Q: The target is a DUF222 domain-containing protein from Micromonosporaceae, possibly a single domain of it: MDDFDTDEPTAADLAAIEIEEPLINAELEWLTAEITLLDAAERGRVNEMDARRVRRAEHAVIRETFALVARLTRSPSPSRAA

The starting antibody Fv, numbered sequentially along each chain, is: VH: EVQLVESGGGLVKPGGSLKLSCTASGFTSLSLKFSWVRQTPEKRLEWVAFINLLGGRTYYPDTVKGRFTISRDNAENTLYLQMSSLKSEDTAIYYCARGLGDGGAYWGLGTTLTVSS VL: DIQMTQSPSSLSASLGGRVTITCKASQDIFMFLAWYQHKPGKGPRLLIHYADELMPGIPSRFSGSGSGRDYSFSISNLEPEDVATYYCLQGLAYQSFGAGTKLELK

Predicted complex (target, then binder):
């Protein structure tokens, strides 16, 4: 708790991190796979396994991006405003 | 909604400097990949800087290496492109793009840099 | 450096028609090929990734194909909103764009 006294996250901050975590994890895997592919491409030694890893990771990034957008565009009912 | 807004473009003389900004809004994920891409007056698209946040790596084509620096504000959601030793061929509309798959899926509207005497 | 040769540089076609644009890479890019639509005053819009996979929300009249070094992009049933410049992008090693194809309606 002490290391977070000046920058302690709010409940809203924690909720934002949780909602984005699947996308962040997918992007991390994608970036890791892409670095491997880039290194191979610079050496002229691209193989299908590296390419497929990037493709799978890319699909995950796209899936999680659109899942997040869908979740964020869902509005709760404004029943309390009346 | 996810929005990227570039700013800081303008008119600069050859040899001058300018810093572009890109502010993201909407879902604010710690995006791990950003790029700057420019559209020349001839309507060509060229990447000019690429940052991947895993290990803080930055990449540049030879045409701008040593003159342009991509960086991120530690307060976040703002990406920068510091440009120096500007040349007339740097005249372009500059877009920032958030990485997704084999290219950026989210792009701004662009900010215009004109390098002219 | 991976170079992308895109052709043609411009097209003119009728509403309801079909057009095809090609890109050739200087080396095998293993299907890491995207197609973008760009209209003045807007940012580029990603239509197709991984050579033949439509992005969510993109109409099926857009399509892509190809492998290795040779890739194609087609628009069928042309509509007025399809007037734009189209670019291919290789994403295997860094980024390289094709020179663009300006589409106009007759």
């Amino acid at each position: 708790m002490d290391d977070f006294d000046t920058d302690e996250p709010t409940a809203a901050d924690l909720a934002a991190i949780e909602i984005e975590e699947p996308l962040i994890n997918a992007e991390l895997e994608w970036l890791t796979a892409e670095i491997t592919l880039l290194d191979a491409a610079e050496r002229g030694r691209v193989n299908e396994m590296d390419a497929r890893r990037v493709r799978r990771a890319e699909h995950a990034v796209i899936r999680e991006t659109f899942a997040l957008v869908a979740r964020l565009t869902r509005s709760p009912s404004p029943s309390r405003a009346a | 909604e996810v929005q990227l807004v570039e700013s800081g473009g303008g008119l600069v003389k050859p040899g001058g400097s300018l810093k572009l900004s890109c502010t993201a809004s909407g879902f604010t994920s710690l995006s791990l990949k950003f790029s700057w891409v420019r559209q020349t007056p001839e309507k060509r698209l060229e990447w000019v800087a690429f940052i991947n946040l895993l290990g803080g790596r930055t990449y540049y084509p030879d045409t701008v290496k040593g003159r342009f620096t991509i960086s991120r504000d530690n307060a976040e959601n703002t990406l920068y492109l510091q440009m120096s030793s500007l040349k007339s061929e740097d005249t372009a509309i500059y877009y920032c793009a958030r990485g997704l798959g084999d290219g950026g899926a989210y792009w701004g509207l662009g900010t215009t840099l004109t390098v002219s005497s | 450096d991976i170079q992308m040769t895109q052709s043609p540089s411009s097209l003119s076609a009728s509403l309801g028609g079909r057009v095809t644009i090609t890109c050739k890479a200087s080396q095998d890019i293993f299907m890491f090929l995207a197609w973008y639509q760009h209209k003045p005053g807007k940012g580029p819009r990603l239509l197709i990734h991984y050579a033949d996979e439509l992005m969510p929300g993109i109409p099926s009249r857009f399509s892509g194909s190809g492998s290795g070094r040779d890739y194609s992009f087609s628009i069928s049933n042309l509509e007025p909103e399809d007037v734009a410049t189209y670019y291919c992008l290789q994403g295997l090693a860094y980024q390289s764009f094709g020179a663009g194809t300006k589409l106009e309606l007759k």

Where does it sit?

A: On a mostly helical surface, where the target's Trp30, Leu31, Leu37, Leu38 and Ile62 lie among charged residues such as Glu34, Arg55 and Glu58, with Val46 in a loop. All complexes here are models, and the binding outcomes drawn from them are predicted, not measured.

Q: What happens with heavy-chain Leu54 to Asp and Gly101 to Thr?

A: Predicted binding is about the same, so the starting design stays. Heavy-chain Asp54 touches target Leu31 as the leucine does. In CDR-H3, threonine adds hydrogen bonds to target Trp30 and Glu58, which glycine only grazes, yet the pair brings no net gain.

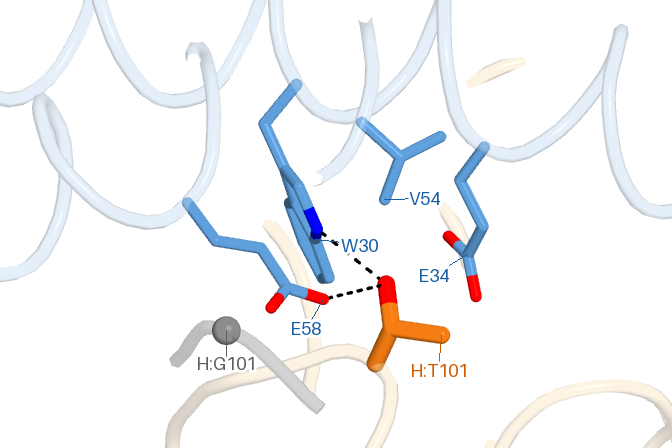
Heavy-chain Gly101 to Thr near target Trp30, Glu34 and Glu58, with the old binder laid onto the new pose (old side chain gray, new orange, target residues blue). These views use one predicted model apiece and draw its polar contacts as dashes; some don't hold up in repeat predictions, and the text doesn't count them.

Q: And heavy-chain Asp102 to Thr with light-chain Phe32 to Leu?

A: The score is essentially level, and neither is kept. Threonine removes a negative charge beside target Glu58. Leucine retains target Val54 but loses phenylalanine's contacts with Leu37 and Ala51, so the effects may cancel.

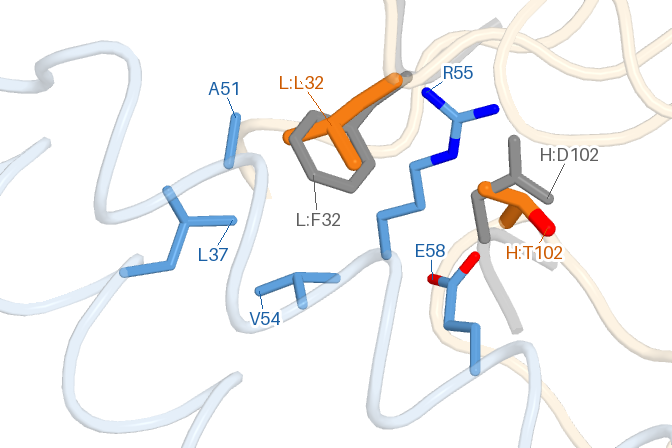
Light-chain Phe32 to Leu and heavy-chain Asp102 to Thr near target Leu37, Val54 and Glu58.

Q: Heavy-chain Ser29 to Phe with light-chain Phe30 to Leu?

A: This design is disfavored by the calculation. Originally the serine brushes target Leu23, and light-chain Phe30 rests on target Val46 and Glu48. The variant has no reliable pose to explain the loss.

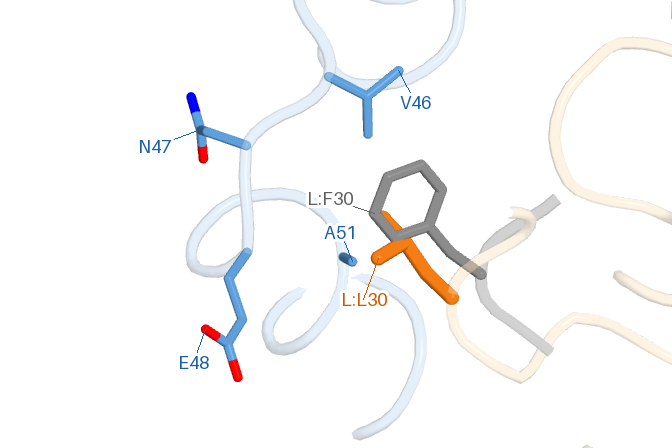
Light-chain Phe30 to Leu near target Val46 and Glu48.

Q: What about heavy-chain Ser31 to Ala and Leu100 to Tyr?

A: Predicted binding is stronger, making this the best design so far. Alanine gives up a faint contact with target Glu27. In CDR-H3, leucine meets only target Ile62, while tyrosine also covers Glu58, Val61 and Thr65. That wider coverage may help, though the mutations are not separated.

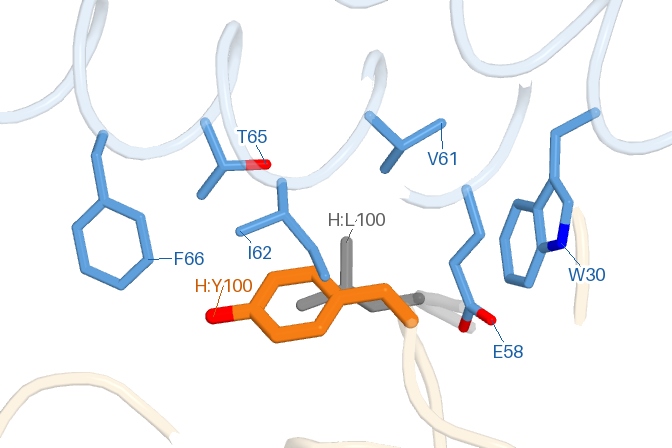
Heavy-chain Leu100 to Tyr near target Glu58, Val61, Ile62 and Thr65.

Q: On that design, heavy-chain Leu32 to Ile and light-chain Ala93 to Phe?

A: It is inferior by the score and is dropped. Isoleucine trades target Leu28 for Leu31. Phenylalanine presses on target Leu38, Ala41 and Glu42, far beyond alanine's slight contact, but neighboring light-chain Tyr94 loses Leu38, perhaps crowded out.

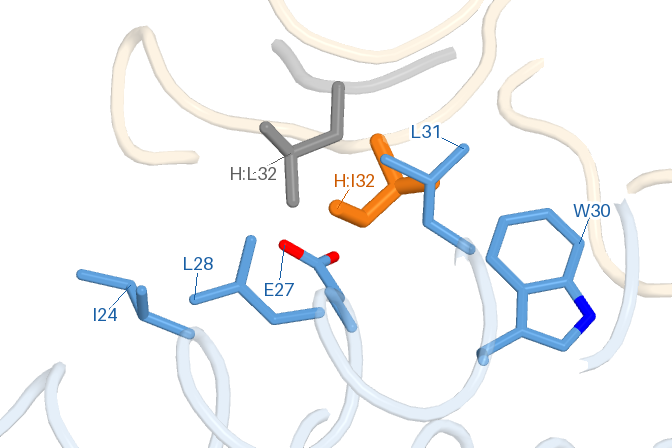
Heavy-chain Leu32 to Ile near target Glu27, Leu28 and Leu31.

Q: Heavy-chain Asp102 to Glu with light-chain Glu53 to Ile?

A: A weaker binder is expected, so both are discarded. Heavy-chain Glu102 still puts like charge beside target Glu58. In CDR-L2, isoleucine cannot make glutamate's salt bridge to target Arg55 or hydrogen bond to His59, the likelier cost.

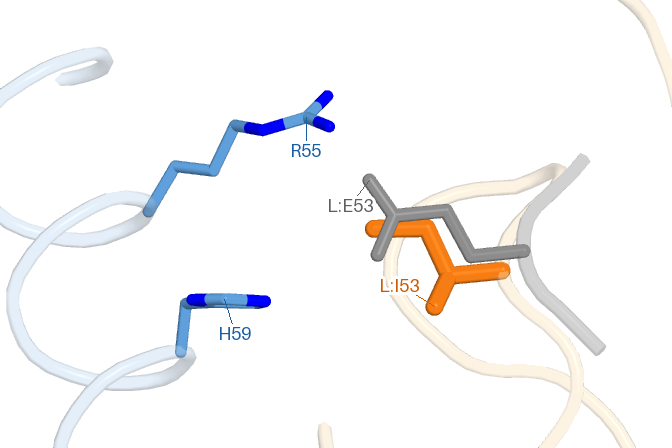
Light-chain Glu53 to Ile near target Arg55 and His59.

Q: Heavy-chain Arg57 to Tyr with light-chain Phe32 to Trp?

A: The calculation strongly disfavors them, and neither stays. Tyrosine lacks the charge for arginine's salt bridge to target Asp39, and tryptophan may be too bulky for phenylalanine's place against target Leu37, Ala51 and Val54. Without a dependable pose, both explanations are conjecture.

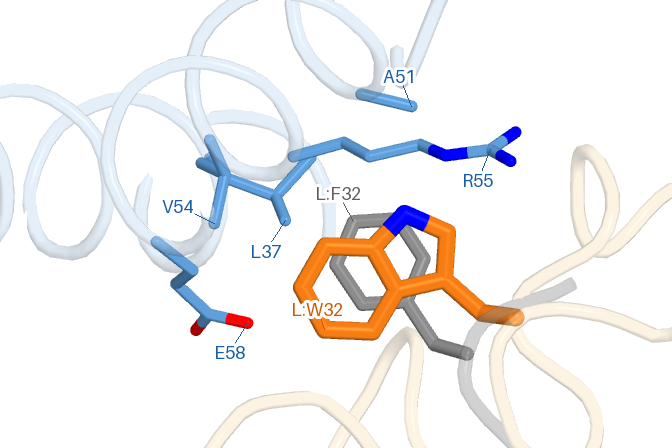
Light-chain Phe32 to Trp near target Leu37, Ala51 and Val54.

Q: How do heavy-chain Asn52 to Leu and Leu54 to Met fare?

A: They are superior by the score and join the best design so far. In CDR-H2, leucine keeps asparagine's contact with target Leu31 and exchanges Ile35 for Trp30 and Glu34. Methionine extends position 54 from target Leu31 to Glu27 and Leu28. Nonpolar packing around Leu31 plausibly helps.

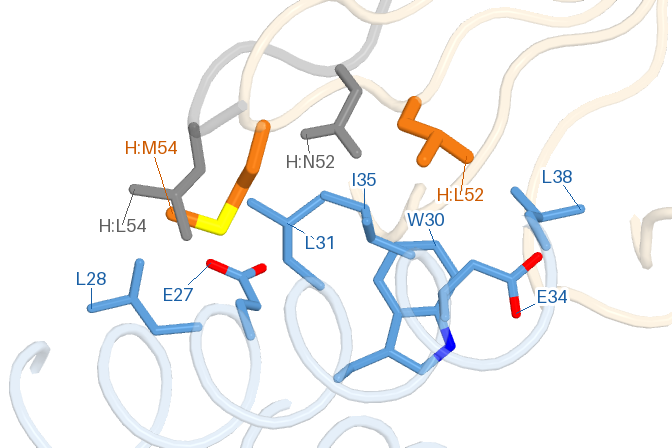
Heavy-chain Asn52 to Leu and Leu54 to Met near target Leu28, Trp30, Leu31 and Glu34.

Q: Heavy-chain Gly101 to Lys with light-chain Leu92 to Asn?

A: Predicted binding is much weaker, and both are set aside. Lysine keeps glycine's backbone bond to target Glu58 and adds a salt bridge to Glu34, but heavy-chain Lys33 loses its own bridge there. In CDR-L3, polar asparagine only skims target Leu37 and Val46, which leucine covers.

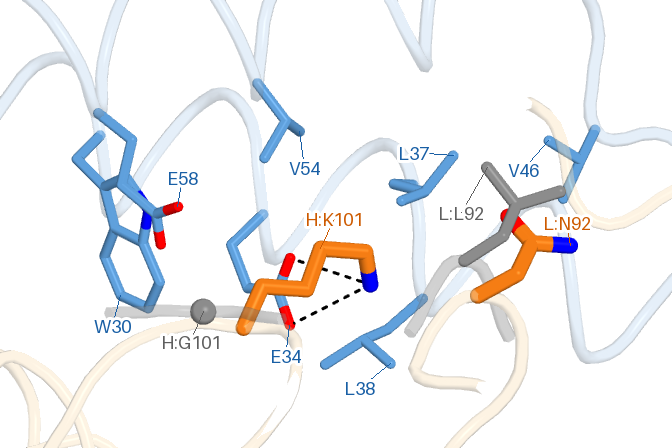
Heavy-chain Gly101 to Lys and light-chain Leu92 to Asn near target Glu34, Leu37 and Val46.

Q: Heavy-chain Leu30 to Met and Lys33 to Ile?

A: This pair is far inferior by the score and is left behind. Methionine grazes target Glu20, where leucine has no steady contact. Isoleucine lies against target Trp30 but forfeits lysine's salt bridge to Glu34, probably the larger change.

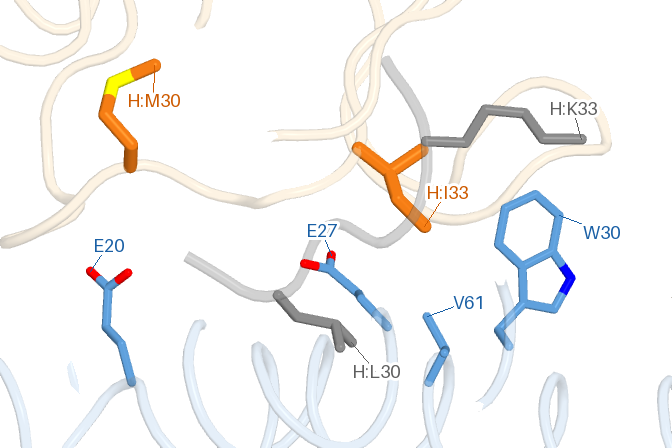
Heavy-chain Leu30 to Met and Lys33 to Ile near target Glu20 and Trp30, with the old binder laid onto the new pose.

Q: Heavy-chain Phe50 to Tyr with light-chain Leu92 to Ser?

A: The design is disfavored by the calculation and is not kept. Either ring contacts target Leu38. Small, polar serine loosens the hold on target Leu37 and Val46, suggesting that this patch prefers a hydrophobic partner.

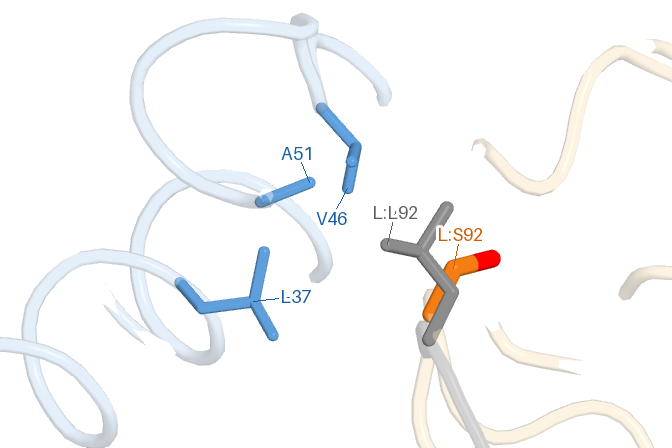
Light-chain Leu92 to Ser near target Leu37 and Val46.

Q: Heavy-chain Lys33 to Tyr with light-chain Leu92 to Tyr?

A: A much weaker binder is expected, so neither carries forward. Rings replace both the charge paired with target Glu34 and the leucine on target Leu37 and Val46. No trustworthy pose emerges, leaving the cause unresolved.

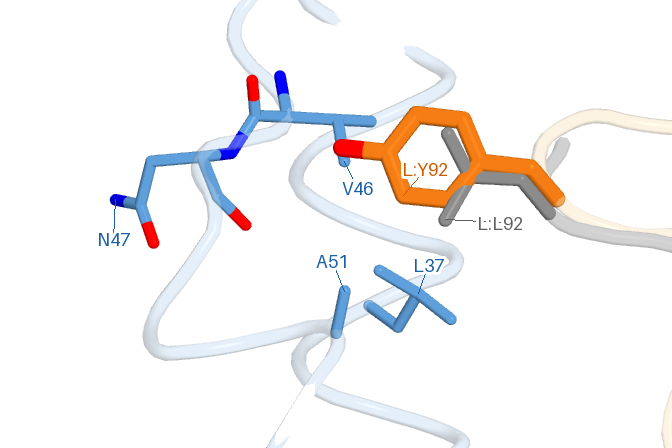
Light-chain Leu92 to Tyr near target Leu37 and Val46, with the variant laid onto the earlier pose.

Q: Heavy-chain Tyr100 to Lys with light-chain Phe32 to Gly?

A: Predicted binding is weaker, and the best design so far stands. Lysine touches target Val61 instead of Glu58 and Ile62. Glycine, with no side chain, abandons target Ala51, Val54 and Arg55. Either loss of packing could matter.

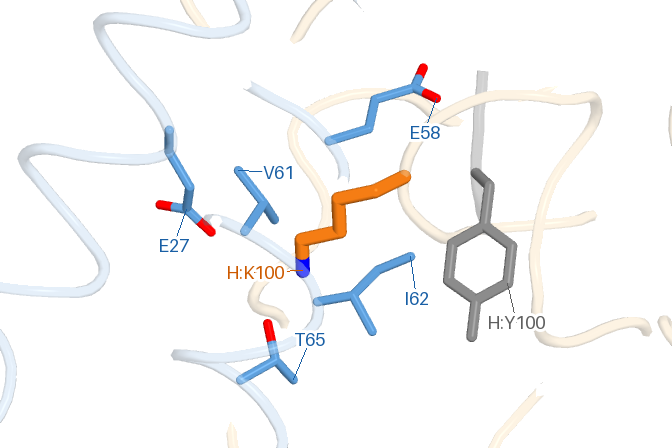
Heavy-chain Tyr100 to Lys near target Glu58, Val61 and Ile62.

Q: Heavy-chain Met54 to Asp with light-chain Phe30 to Tyr?

A: The calculation favors this, and it becomes the best design so far. Aspartate keeps target Leu31 but loses Glu27 and Leu28. In CDR-L1, tyrosine covers target Val46, Asn47, Glu48 and Ala51 just as phenylalanine does. Elsewhere, heavy-chain Thr28 gains target Leu68 and Val69, but the mutated residues' own contacts do not explain the improvement.

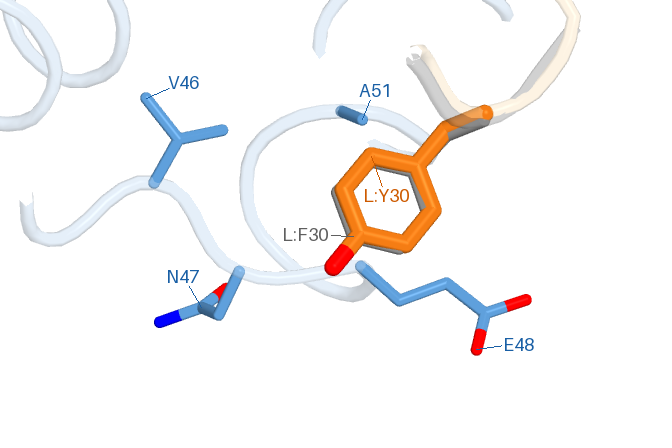
Light-chain Phe30 to Tyr near target Val46, Asn47, Glu48 and Ala51.

Q: Heavy-chain Lys33 to Arg with light-chain Gln95 to Tyr?

A: Predicted binding is roughly unchanged, and neither is adopted. Arginine loses lysine's packing on target Trp30 but preserves the bridge to Glu34, suggesting that charge is what counts. Neither residue at light-chain position 95 steadily touches the target.

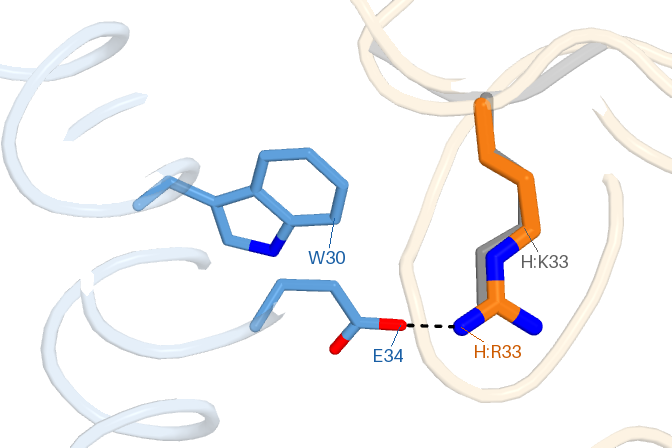
Heavy-chain Lys33 to Arg near target Trp30 and Glu34.

Q: Heavy-chain Tyr59 to Thr with light-chain Tyr30 to Arg?

A: It is far inferior by the score and is dropped. Threonine loses the ring's contact with target Leu38. Arginine gains a salt bridge to target Glu48 but gives up Ala51. The new bridge apparently cannot offset the lost packing.

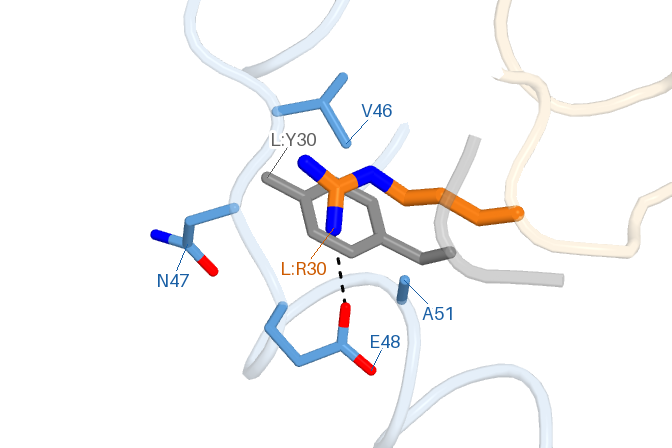
Light-chain Tyr30 to Arg near target Val46, Glu48 and Ala51.

Q: Heavy-chain Tyr100 to Val with light-chain Tyr30 to Met?

A: The calculation finds little difference, so both tyrosines stay. Valine keeps target Glu58 and Val61, swapping Ile62 for Trp30, and methionine meets the same target residues as light-chain Tyr30. Neither position seems to require a ring.

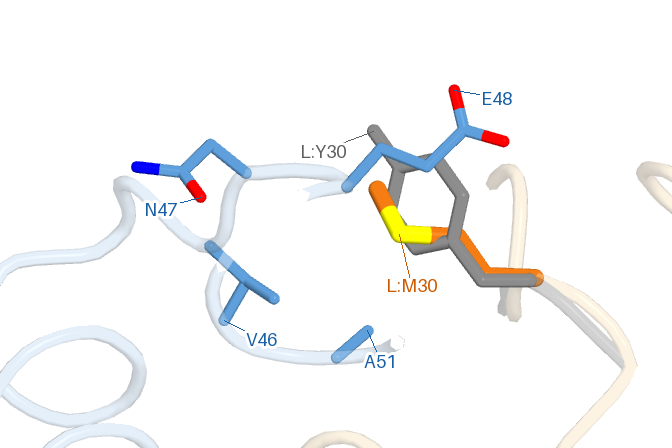
Light-chain Tyr30 to Met near target Val46, Asn47, Glu48 and Ala51.

Q: Heavy-chain Phe50 to Tyr with light-chain Tyr94 to Met?

A: This is expected to be a weaker binder and is not retained. Heavy-chain Tyr50 keeps target Leu38 and adds a hydrogen bond to Glu34, while methionine largely loses light-chain Tyr94's contact with Leu38. Both designs with heavy-chain Tyr50 fall short, but it is never tested alone.

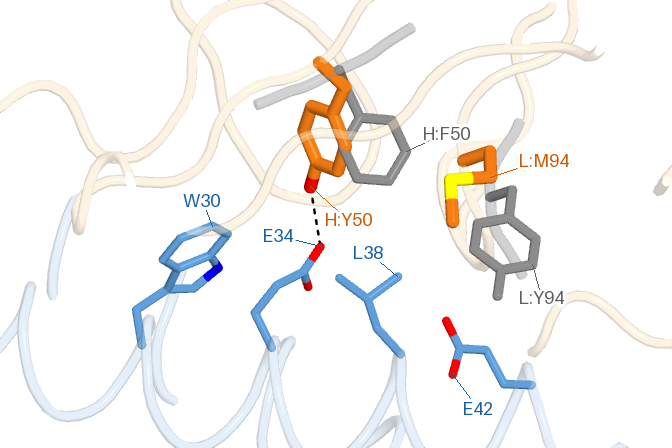
Heavy-chain Phe50 to Tyr and light-chain Tyr94 to Met near target Glu34 and Leu38.

Q: Which design is best overall?

A: The one carrying heavy-chain Ser31 to Ala, Asn52 to Leu, Leu54 to Asp and Leu100 to Tyr, plus light-chain Phe30 to Tyr. Its predicted binding is much stronger than the starting design's, with a moderately confident interface.

Its sequence is: VH: EVQLVESGGGLVKPGGSLKLSCTASGFTSLALKFSWVRQTPEKRLEWVAFILLDGGRTYYPDTVKGRFTISRDNAENTLYLQMSSLKSEDTAIYYCARGYGDGGAYWGLGTTLTVSS VL: DIQMTQSPSSLSASLGGRVTITCKASQDIYMFLAWYQHKPGKGPRLLIHYADELMPGIPSRFSGSGSGRDYSFSISNLEPEDVATYYCLQGLAYQSFGAGTKLELK

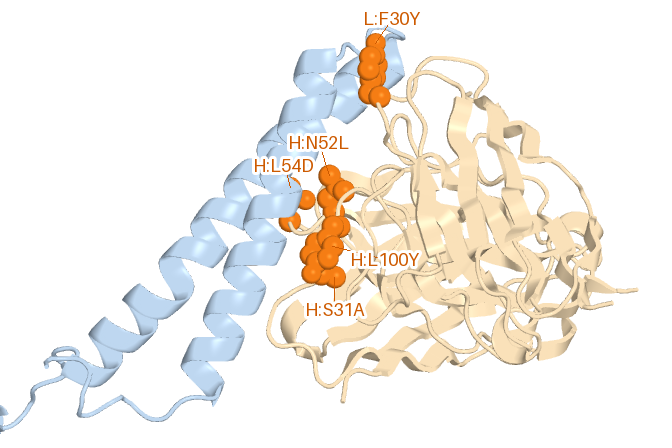
The whole final complex, target pale blue and binder pale orange, with side chains that differ from the start as orange spheres.

Q: What does this target want from a binder?

A: With the caution that mutations always come in pairs, the predictions favor broad packing supported by salt bridges. Heavy-chain Tyr100 covers target Val61 and Ile62, and heavy-chain Leu52 meets target Leu31. Target Leu38 suits the rings of heavy-chain Phe50 and Tyr59 and light-chain Tyr94. Around target Leu37, Val46 and Ala51, the light chain does well with Leu92, Phe32 and tyrosine or methionine at 30.

For charge, they favor lysine or arginine at heavy-chain 33 against target Glu34, heavy-chain Arg57 against target Asp39, and light-chain Glu53 against target Arg55. They disfavor designs that remove these bridges, put polar residues at light-chain 92 or glycine or tryptophan at light-chain 32, or gain a polar contact while giving up hydrophobic packing.